User: What is the target, and where does the binder sit?

Advisor: It is a nucleoside 2-deoxyribosyltransferase domain-containing protein from Helotiales fungi, possibly just one domain of it. The site is a largely nonpolar stretch of helices with a neighbouring loop, and a 63-residue minibinder lays two helices across it.

User: Here is the target sequence: MSAPESNPSLPATAAPHPKANIIKAPLPLPSPLQTPSIFLSGFISPADDCWRDTLSEELSHSSVTIINPLRRDWDSTWKASLTDSKFVNQVTWELNALEQADIVVVNLGVNTEASISLMELGFVAGRGKAIVVCCADEYKNSGNVRVFCEKLGITVVKTLKDLISSTEQALERFTSV

And here is the starting binder: MRERQRRALEFGQELARETYAELEARLRAAGDGDDEEIASIRYQLIMIGALLPRIDEYLAELD

Structure prediction before any mutation:
């Protein structure tokens, strides 16, 4: 527990309200994660991959652990290999974070390379996690996403602004207990 | 809830298997193609290869 603390019997207003704790890959994941925690799943685009930063800034004054898998030191020209420890370590890091996070935020872009984010969605939904999904109508698999999420009662929104708002609502429900 | 969790895990499993096969075919077709595309495909294969055993484990737990 990275936030033992401490004094669970006191009213929240009596203790300093901590700012968001942003953990970016490849920084070590605390074990266990301080709750509530969110994992930022979704598209990575060479042209615009700032949605995770935008969401993190909007939540920066909330008491939340934000896990961001995007690495600024990642060179897209590197050749991936199972024998290259940096790729195996990143994959392990991401899957461990997905398993530990309380809330998974999934932002599906229009021009994603593959269905990794959808596989992660199925995985975390199967783990009973709280999930918020952003899926624009232009995403090639948007119909399948909407059907899947409707059957599971998962909210799907169409814009980053609404994704951030849905994430705030999920955090409120998680912390009200 | 167990049935919904099972269906979600099966969705991920089926998609992973289908995507893995598609990516392998694209990798074979790429040959000496775009190095960035090849690296992206290989990374995705690594991710899917790590994800599937975890899905299998949790499906077994639901049985």
């Amino acid at each position: 527990m990275s936030a033992p603390e401490s004094n669970p019997s006191l009213p929240a207003t009596a203790a300093p309200h901590p700012k968001a704790n942003i953990i970016k890959a490849p920084l070590p994941l605390p074990s266990p994660l301080q709750t509530p925690s969110i994992f930022l799943s979704g598209f990575i685009s060479p042209a615009d991959d700032c949605w995770r930063d935008t969401l993190s800034e909007e939540l920066s004054h909330s008491s939340v652990t934000i896990i961001n898998p995007l690495r600024r030191d990642w060179d897209s020209t590197w050749k991936a290999s199972l024998t290259d420890s940096k790729f195996v370590n990143q994959v392990t890091w991401e899957l461990n974070a997905l398993e530990q996070a309380d809330i998974v935020v999934v932002n599906l872009g229009v021009n994603t390379e593959a269905s990794i984010s959808l596989m992660e969605l199925g995985f975390v939904a199967g783990r009973g996690k709280a999930i918020v999904v952003c899926c624009a109508d232009e995403y090639k698999n948007s119909g399948n996403v909407r059907v899947f999420c409707e059957k599971l009662g998962i909210t799907v929104v169409k814009t980053l602004k609404d994704l951030i708002s849905s994430t705030e609502q999920a955090l409120e429900r998680f912390t009200s207990v | 809830m167990r049935e919904r969790q099972r269906r979600a895990l099966e969705f991920g499993q089926e998609l992973a298997r289908e995507t893995y096969a598609e990516l392998e075919a694209r990798l074979r077709a790429a040959g000496d193609g775009d190095d960035e595309e090849i690296a992206s495909i290989r990374y995705q294969l690594i991710m899917i290869g790590a994800l599937l055993p975890r899905i299998d484990e949790y499906l077994a737990e639901l049985d």

How should I read the results?

Advisor: All the structures and binding outcomes are predictions from modelled complexes, not measurements. Each design is compared with its parent, the best binder so far. Mutations are always in the binder, and any residue mentioned with a number above 63 belongs to the target.

User: With serine in place of Ala16 and alanine in place of Glu36, would the complex be more or less stable?

Advisor: Much less stable, by prediction. Position 16, in the first helix, still meets the target's Met119, while position 36, in the second, loses a faint contact with Ser76. The binder's Arg54 also loses its hydrogen bond to Asn96. A hydroxyl may suit the greasy methionine poorly, but this design cannot separate the mutations.

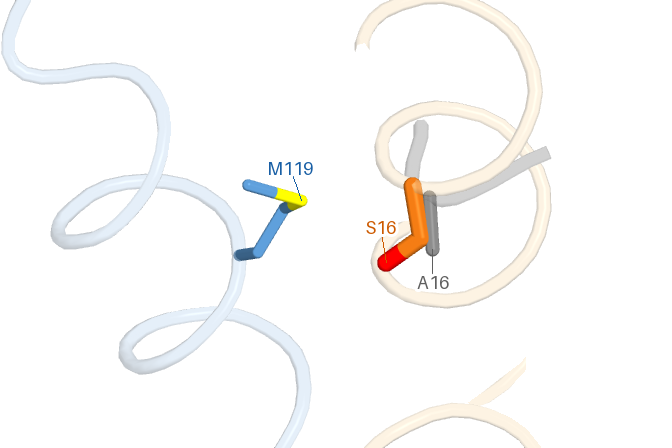
Serine in place of Ala16 beside Met119, with the old side chain gray, the new one orange and the target blue. Dashes in these pictures mark polar contacts in a single prediction; only those that persist from model to model count as bonds in the text.

User: Explain what serine in place of Ile46 and alanine in place of Leu51 do to binding.

Advisor: They impair predicted binding. In the second helix, Ile46 rests against the target's Ala80, Ser81 and Val91, whereas serine only grazes Leu82, Phe87 and Val91. Alanine at 51 keeps Met119 but trades Phe123 for Leu95. Shrinking these hydrophobic side chains probably leaves the interface underfilled.

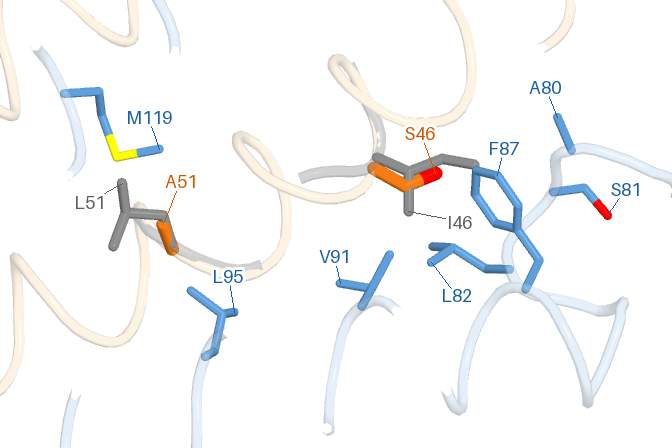
Serine in place of Ile46 and alanine in place of Leu51, with target residues including Val91, Leu95 and Met119.

User: How would alanine in place of Gly12 change the interaction?

Advisor: It is predicted to strengthen it. Gly12, in the first helix, hardly reaches the target's Met119 and Gly122, while alanine sits against both. The added methyl probably fills a small gap, and alanine also favors a helix more than glycine does. This design becomes the parent.

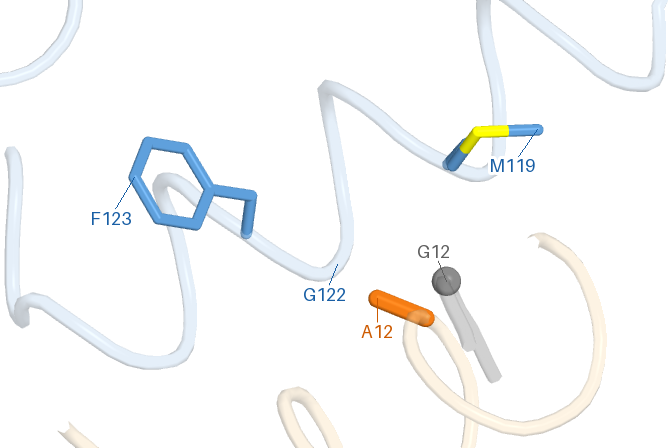
Alanine in place of Gly12, with the target's Met119, Gly122 and Phe123.

User: If we put valine in place of Leu9, does the binder hold on any differently?

Advisor: Yes, its predicted hold is weaker. Leu9, in the first helix, spans the target's Phe123 and Gly126, but valine keeps only Gly126. The binder's Tyr58 also exchanges its hydrogen bond to Glu99 for one to the Gly126 backbone. Valine seems too short to reach the aromatic ring.

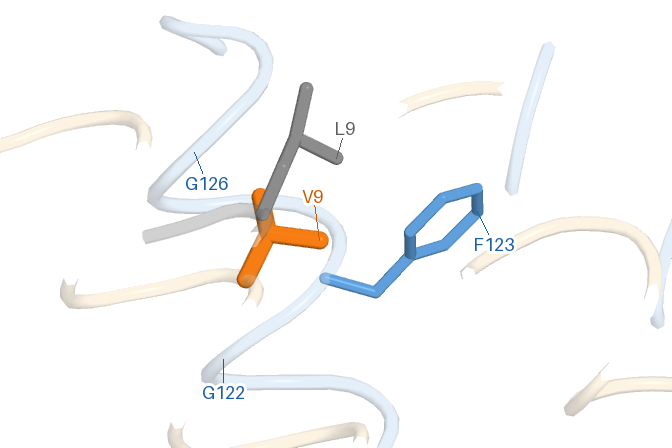
Valine in place of Leu9, with the target's Gly122, Phe123 and Gly126.

User: Would glycine in place of Ala50 make the complex more or less stable?

Advisor: About equally stable in the model. Ala50, in the second helix, only brushes the target's Val91 and Leu95, and glycine still brushes Leu95. The methyl apparently contributes little, and the parent keeps it.

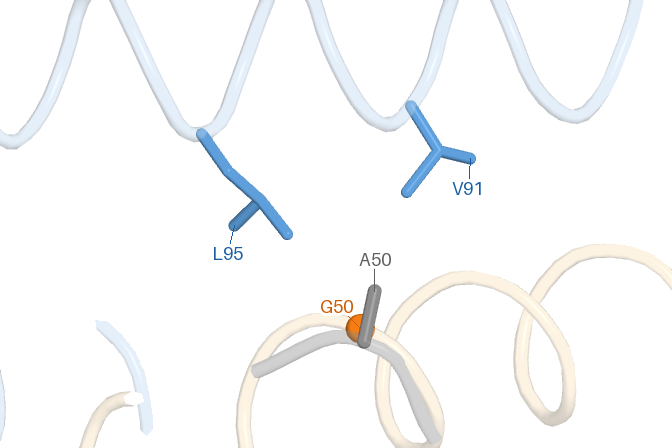
Glycine in place of Ala50, near the target's Val91 and Leu95.

User: What do lysine in place of Ala8 and glutamate in place of Asp34 do to binding?

Advisor: They greatly impair predicted binding. Ala8, in the first helix, lies against the target's Gly122, Ala125 and Leu152, and lysine shifts from Gly122 to Gly126. In the binder's loop, glutamate loses the salt bridge Asp34 makes with Lys79. The binder's Ala12 and Thr19 also leave Met119. Crowding at position 8, the lost charge pair, or both could be responsible.

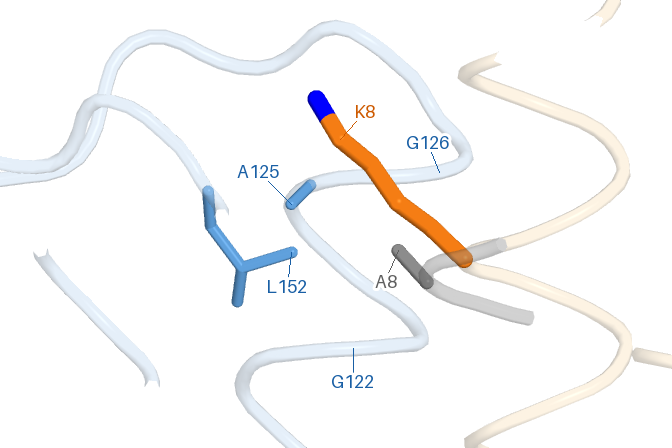
Lysine in place of Ala8, with the target's Gly122, Ala125, Gly126 and Leu152.

User: How would arginine in place of Ala8 and threonine in place of Tyr58 change the interaction?

Advisor: They are expected to weaken it greatly. Arginine also gives up the target's Gly122, though it hydrogen bonds to the backbone of Ala125 and Leu152. Tyr58, in the second helix, hydrogen bonds to Glu99 and leans on Phe123 and Arg127, while threonine makes just a hydrogen bond to Arg127. The new bonds apparently cannot offset the lost fit, wherever the main cost lies.

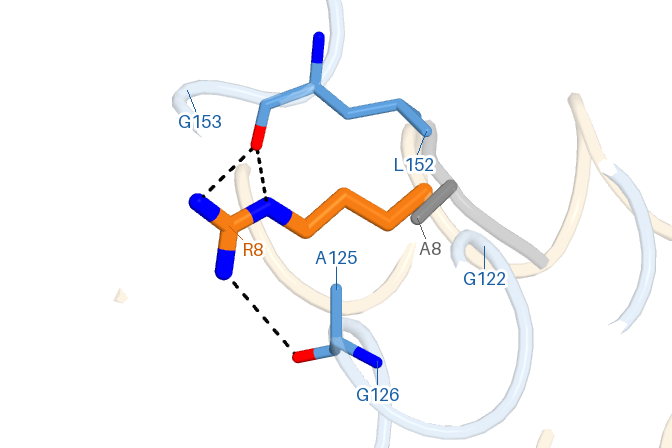
Arginine in place of Ala8, with target residues including Gly122, Ala125 and Leu152.

User: With aspartate in place of Gly31, does the binder hold on any differently?

Advisor: Not really; the predicted hold is as before. Neither residue at this loop position makes lasting contact with the target, so the charge probably just faces water. The parent is unchanged.

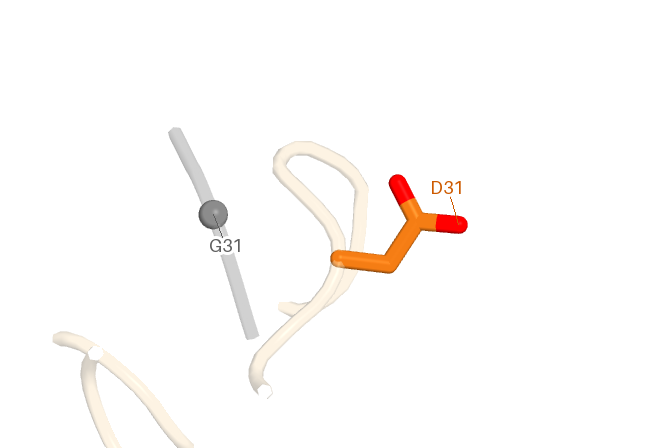
Aspartate in place of Gly31, with the old binder overlaid on the new pose and no target residue close enough to draw.

User: With lysine in place of Gln5 and phenylalanine in place of Ala39, is the complex more or less stable?

Advisor: More stable, by prediction. Lysine, in the first helix, stays against the target's Gly126 but loses glutamine's backbone hydrogen bond. Ala39, in the second, merely skims Ser76, Trp78 and Ala80, whereas phenylalanine nestles among Trp74, Ser76, Trp78 and Phe87. Joining that aromatic cluster is a plausible source of the gain, though neither mutation is tested alone. Both enter the new parent.

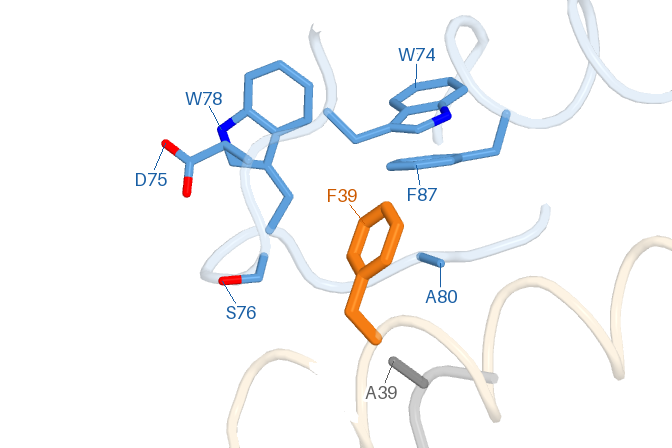
Phenylalanine in place of Ala39, with target residues including Trp74, Trp78 and Phe87.

User: Explain what glycine in place of Ala12 and leucine in place of Ile46 do to binding.

Advisor: They sharply impair predicted binding. Glycine loosens the contact with the target's Met119 and Gly122, undoing an earlier gain. Leucine keeps Ala80, Ser81 and Leu82 but misses Val91, perhaps because it branches differently from isoleucine. Its share of the loss is unknown.

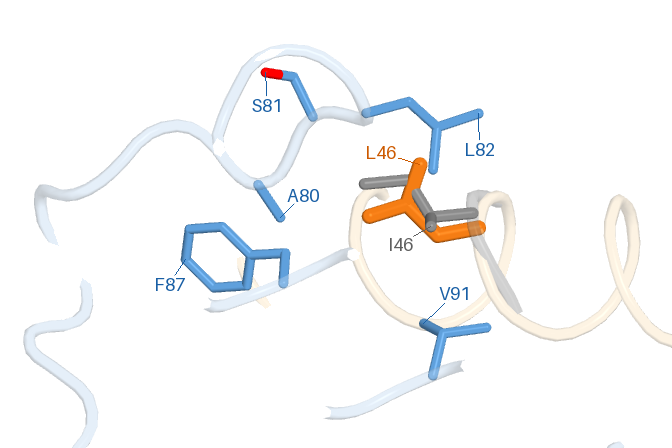
Leucine in place of Ile46, with the target's Ala80, Ser81, Leu82, Phe87 and Val91.

User: How would glycine in place of Ala8 change the interaction?

Advisor: It likely wouldn't change it, according to the model. Alanine's contacts with the target's Gly122, Ala125 and Phe148 give way to lighter, more scattered ones, and the binder's Arg7 picks up Leu152. The methyl seems dispensable here, though the parent retains it.

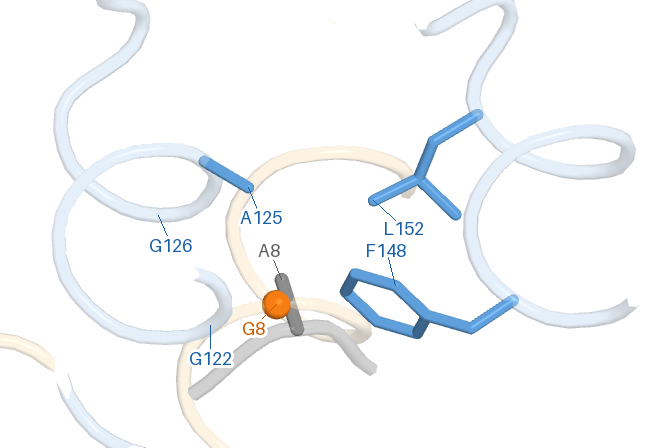
Glycine in place of Ala8, with target residues including Gly122, Ala125 and Phe148.

User: If we put glycine in place of Asp35, does the binder hold on any differently?

Advisor: No, the computed hold is about the same. Asp35, early in the second helix, rests on the target's Ser76, which glycine scarcely reaches. This peripheral contact seems to matter little, and the mutation is not kept.

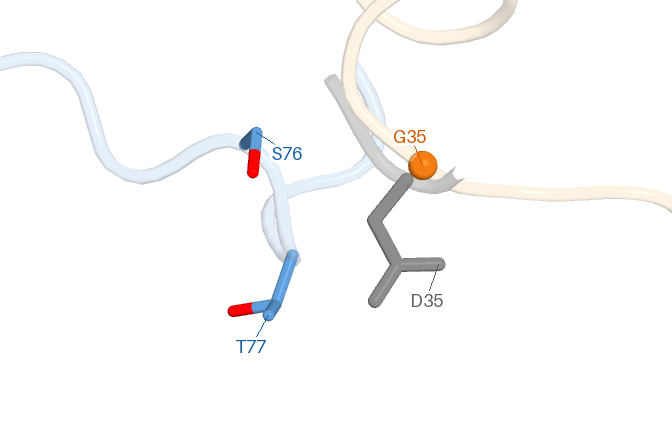
Glycine in place of Asp35, near the target's Ser76 and Thr77.

User: Would alanine in place of Glu36, by itself, make the complex more or less stable?

Advisor: About equally stable, by prediction, so the parent stands. Glutamate's contact with the target's Ser76 fades at no evident cost. That points to serine at 16 as the trouble in the earlier pairing, although the parent has since changed.

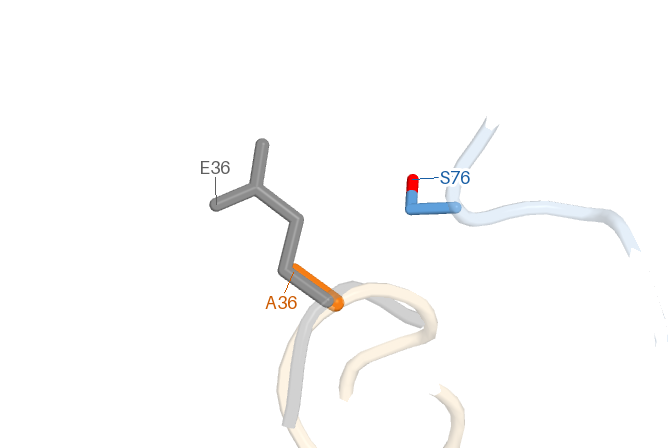
Alanine in place of Glu36, beside the target's Ser76.

User: What do leucine in place of Ala8 and isoleucine in place of Ala16 do to binding?

Advisor: They severely impair predicted binding. Leucine leaves the target's Gly122, Ala125 and Phe148 for Gly126 and Leu152, while isoleucine still meets Met119. Along the same helix, the binder's Arg4, Leu9 and Phe11 lose Leu152, Phe123 and Leu118 respectively. Extra bulk at either position may push this helix out of place.

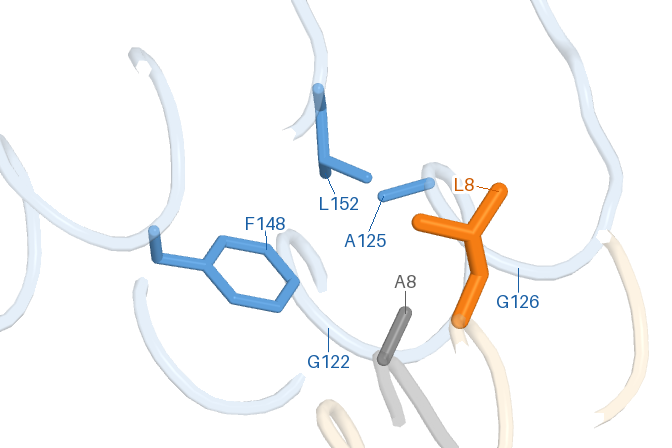
Leucine in place of Ala8, with target residues including Gly122, Ala125, Phe148 and Leu152.

User: How would lysine in place of Leu9 change the interaction?

Advisor: It is predicted to weaken it greatly. The model finds no reliable arrangement for this complex, so the new contacts are unknown. Leucine covers the target's Phe123 and Gly126, an uncharged patch that probably accommodates a charge poorly.

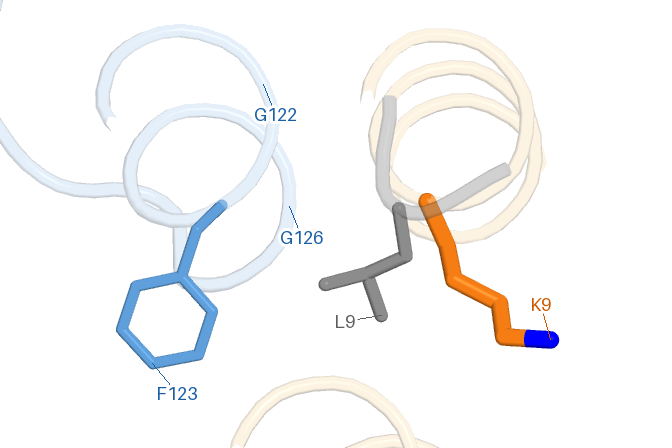
Lysine in place of Leu9, with the target's Gly122, Phe123 and Gly126.

User: With glycine in place of both Ala8 and Asp35, does the binder hold on any differently?

Advisor: Not really; predicted binding is much the same. Contacts lighten around the target's Gly122, Ala125 and Phe148, and at Ser76, while the binder's Arg7 gains Leu152 and Ala12 gains Phe123. The mutations appear as tolerable together as apart, and the parent stays.

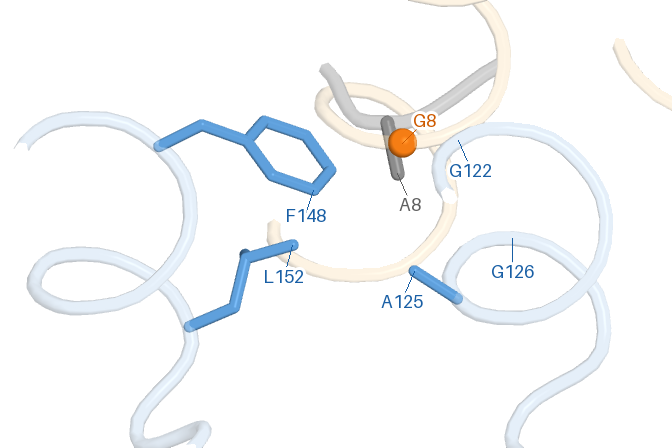
Glycine in place of Ala8 in the double mutant, with target residues including Gly122, Ala125 and Phe148.

User: With asparagine in place of Leu9 and valine in place of Leu15, is the complex more or less stable?

Advisor: Far less stable in the prediction. Asparagine loses the target's Phe123 and only grazes Gly122 and Gly126. Valine, further along the first helix, keeps Leu118 and Met119. A polar residue at 9 is the likelier cause, given the other results there, but valine may contribute.

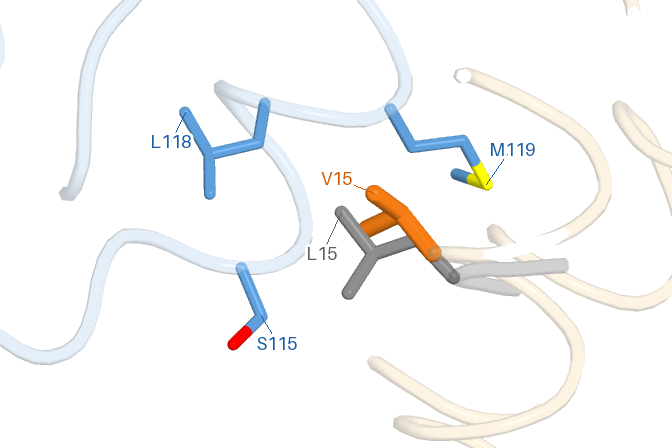
Valine in place of Leu15, with the target's Ser115, Leu118 and Met119.

User: Which design is best overall?

Advisor: The one with lysine in place of Gln5, alanine in place of Gly12 and phenylalanine in place of Ala39. It is predicted to bind far better than the starting binder, with a confidently modelled interface.

Its sequence is: MRERKRRALEFAQELARETYAELEARLRAAGDGDDEEIFSIRYQLIMIGALLPRIDEYLAELD

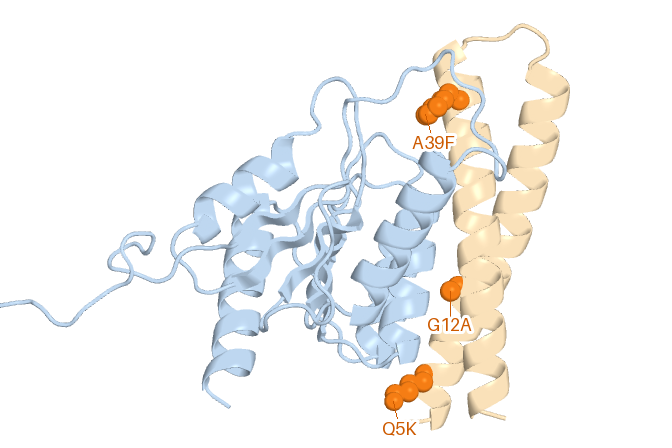
The final complex, with the target pale blue, the binder pale orange and the side chains that differ from the start as orange spheres.

User: What does this target want from a binder?

Advisor: The predictions favor a closely fitted hydrophobic face. On the first helix, that means leucine at 9 to reach the target's Phe123, and alanine at 12 against Met119 and Gly122. Position 8 accepts alanine or glycine, and alanine is the safest choice at 16. Every design with bulk at 8 or a replacement at 16 fares much worse, though each carries another mutation.

On the second helix, the favored design has an aromatic ring at 39 among the target's Trp74, Trp78 and Phe87, with Ile46 against Val91 and Leu51 against Leu95, Met119 and Phe123. The binder's Tyr43 hydrogen bonds to Glu94, and its Arg54 and Tyr58 pair with Glu99, though none of these second-helix residues is tested alone.

Binder positions 31, 35, 36 and 50 tolerate the changes tried. The predictions argue against shorter, polar or charged residues at 9, glycine at 12, crowding where the helices approach closely, and trimming the hydrophobic pair at 46 and 51.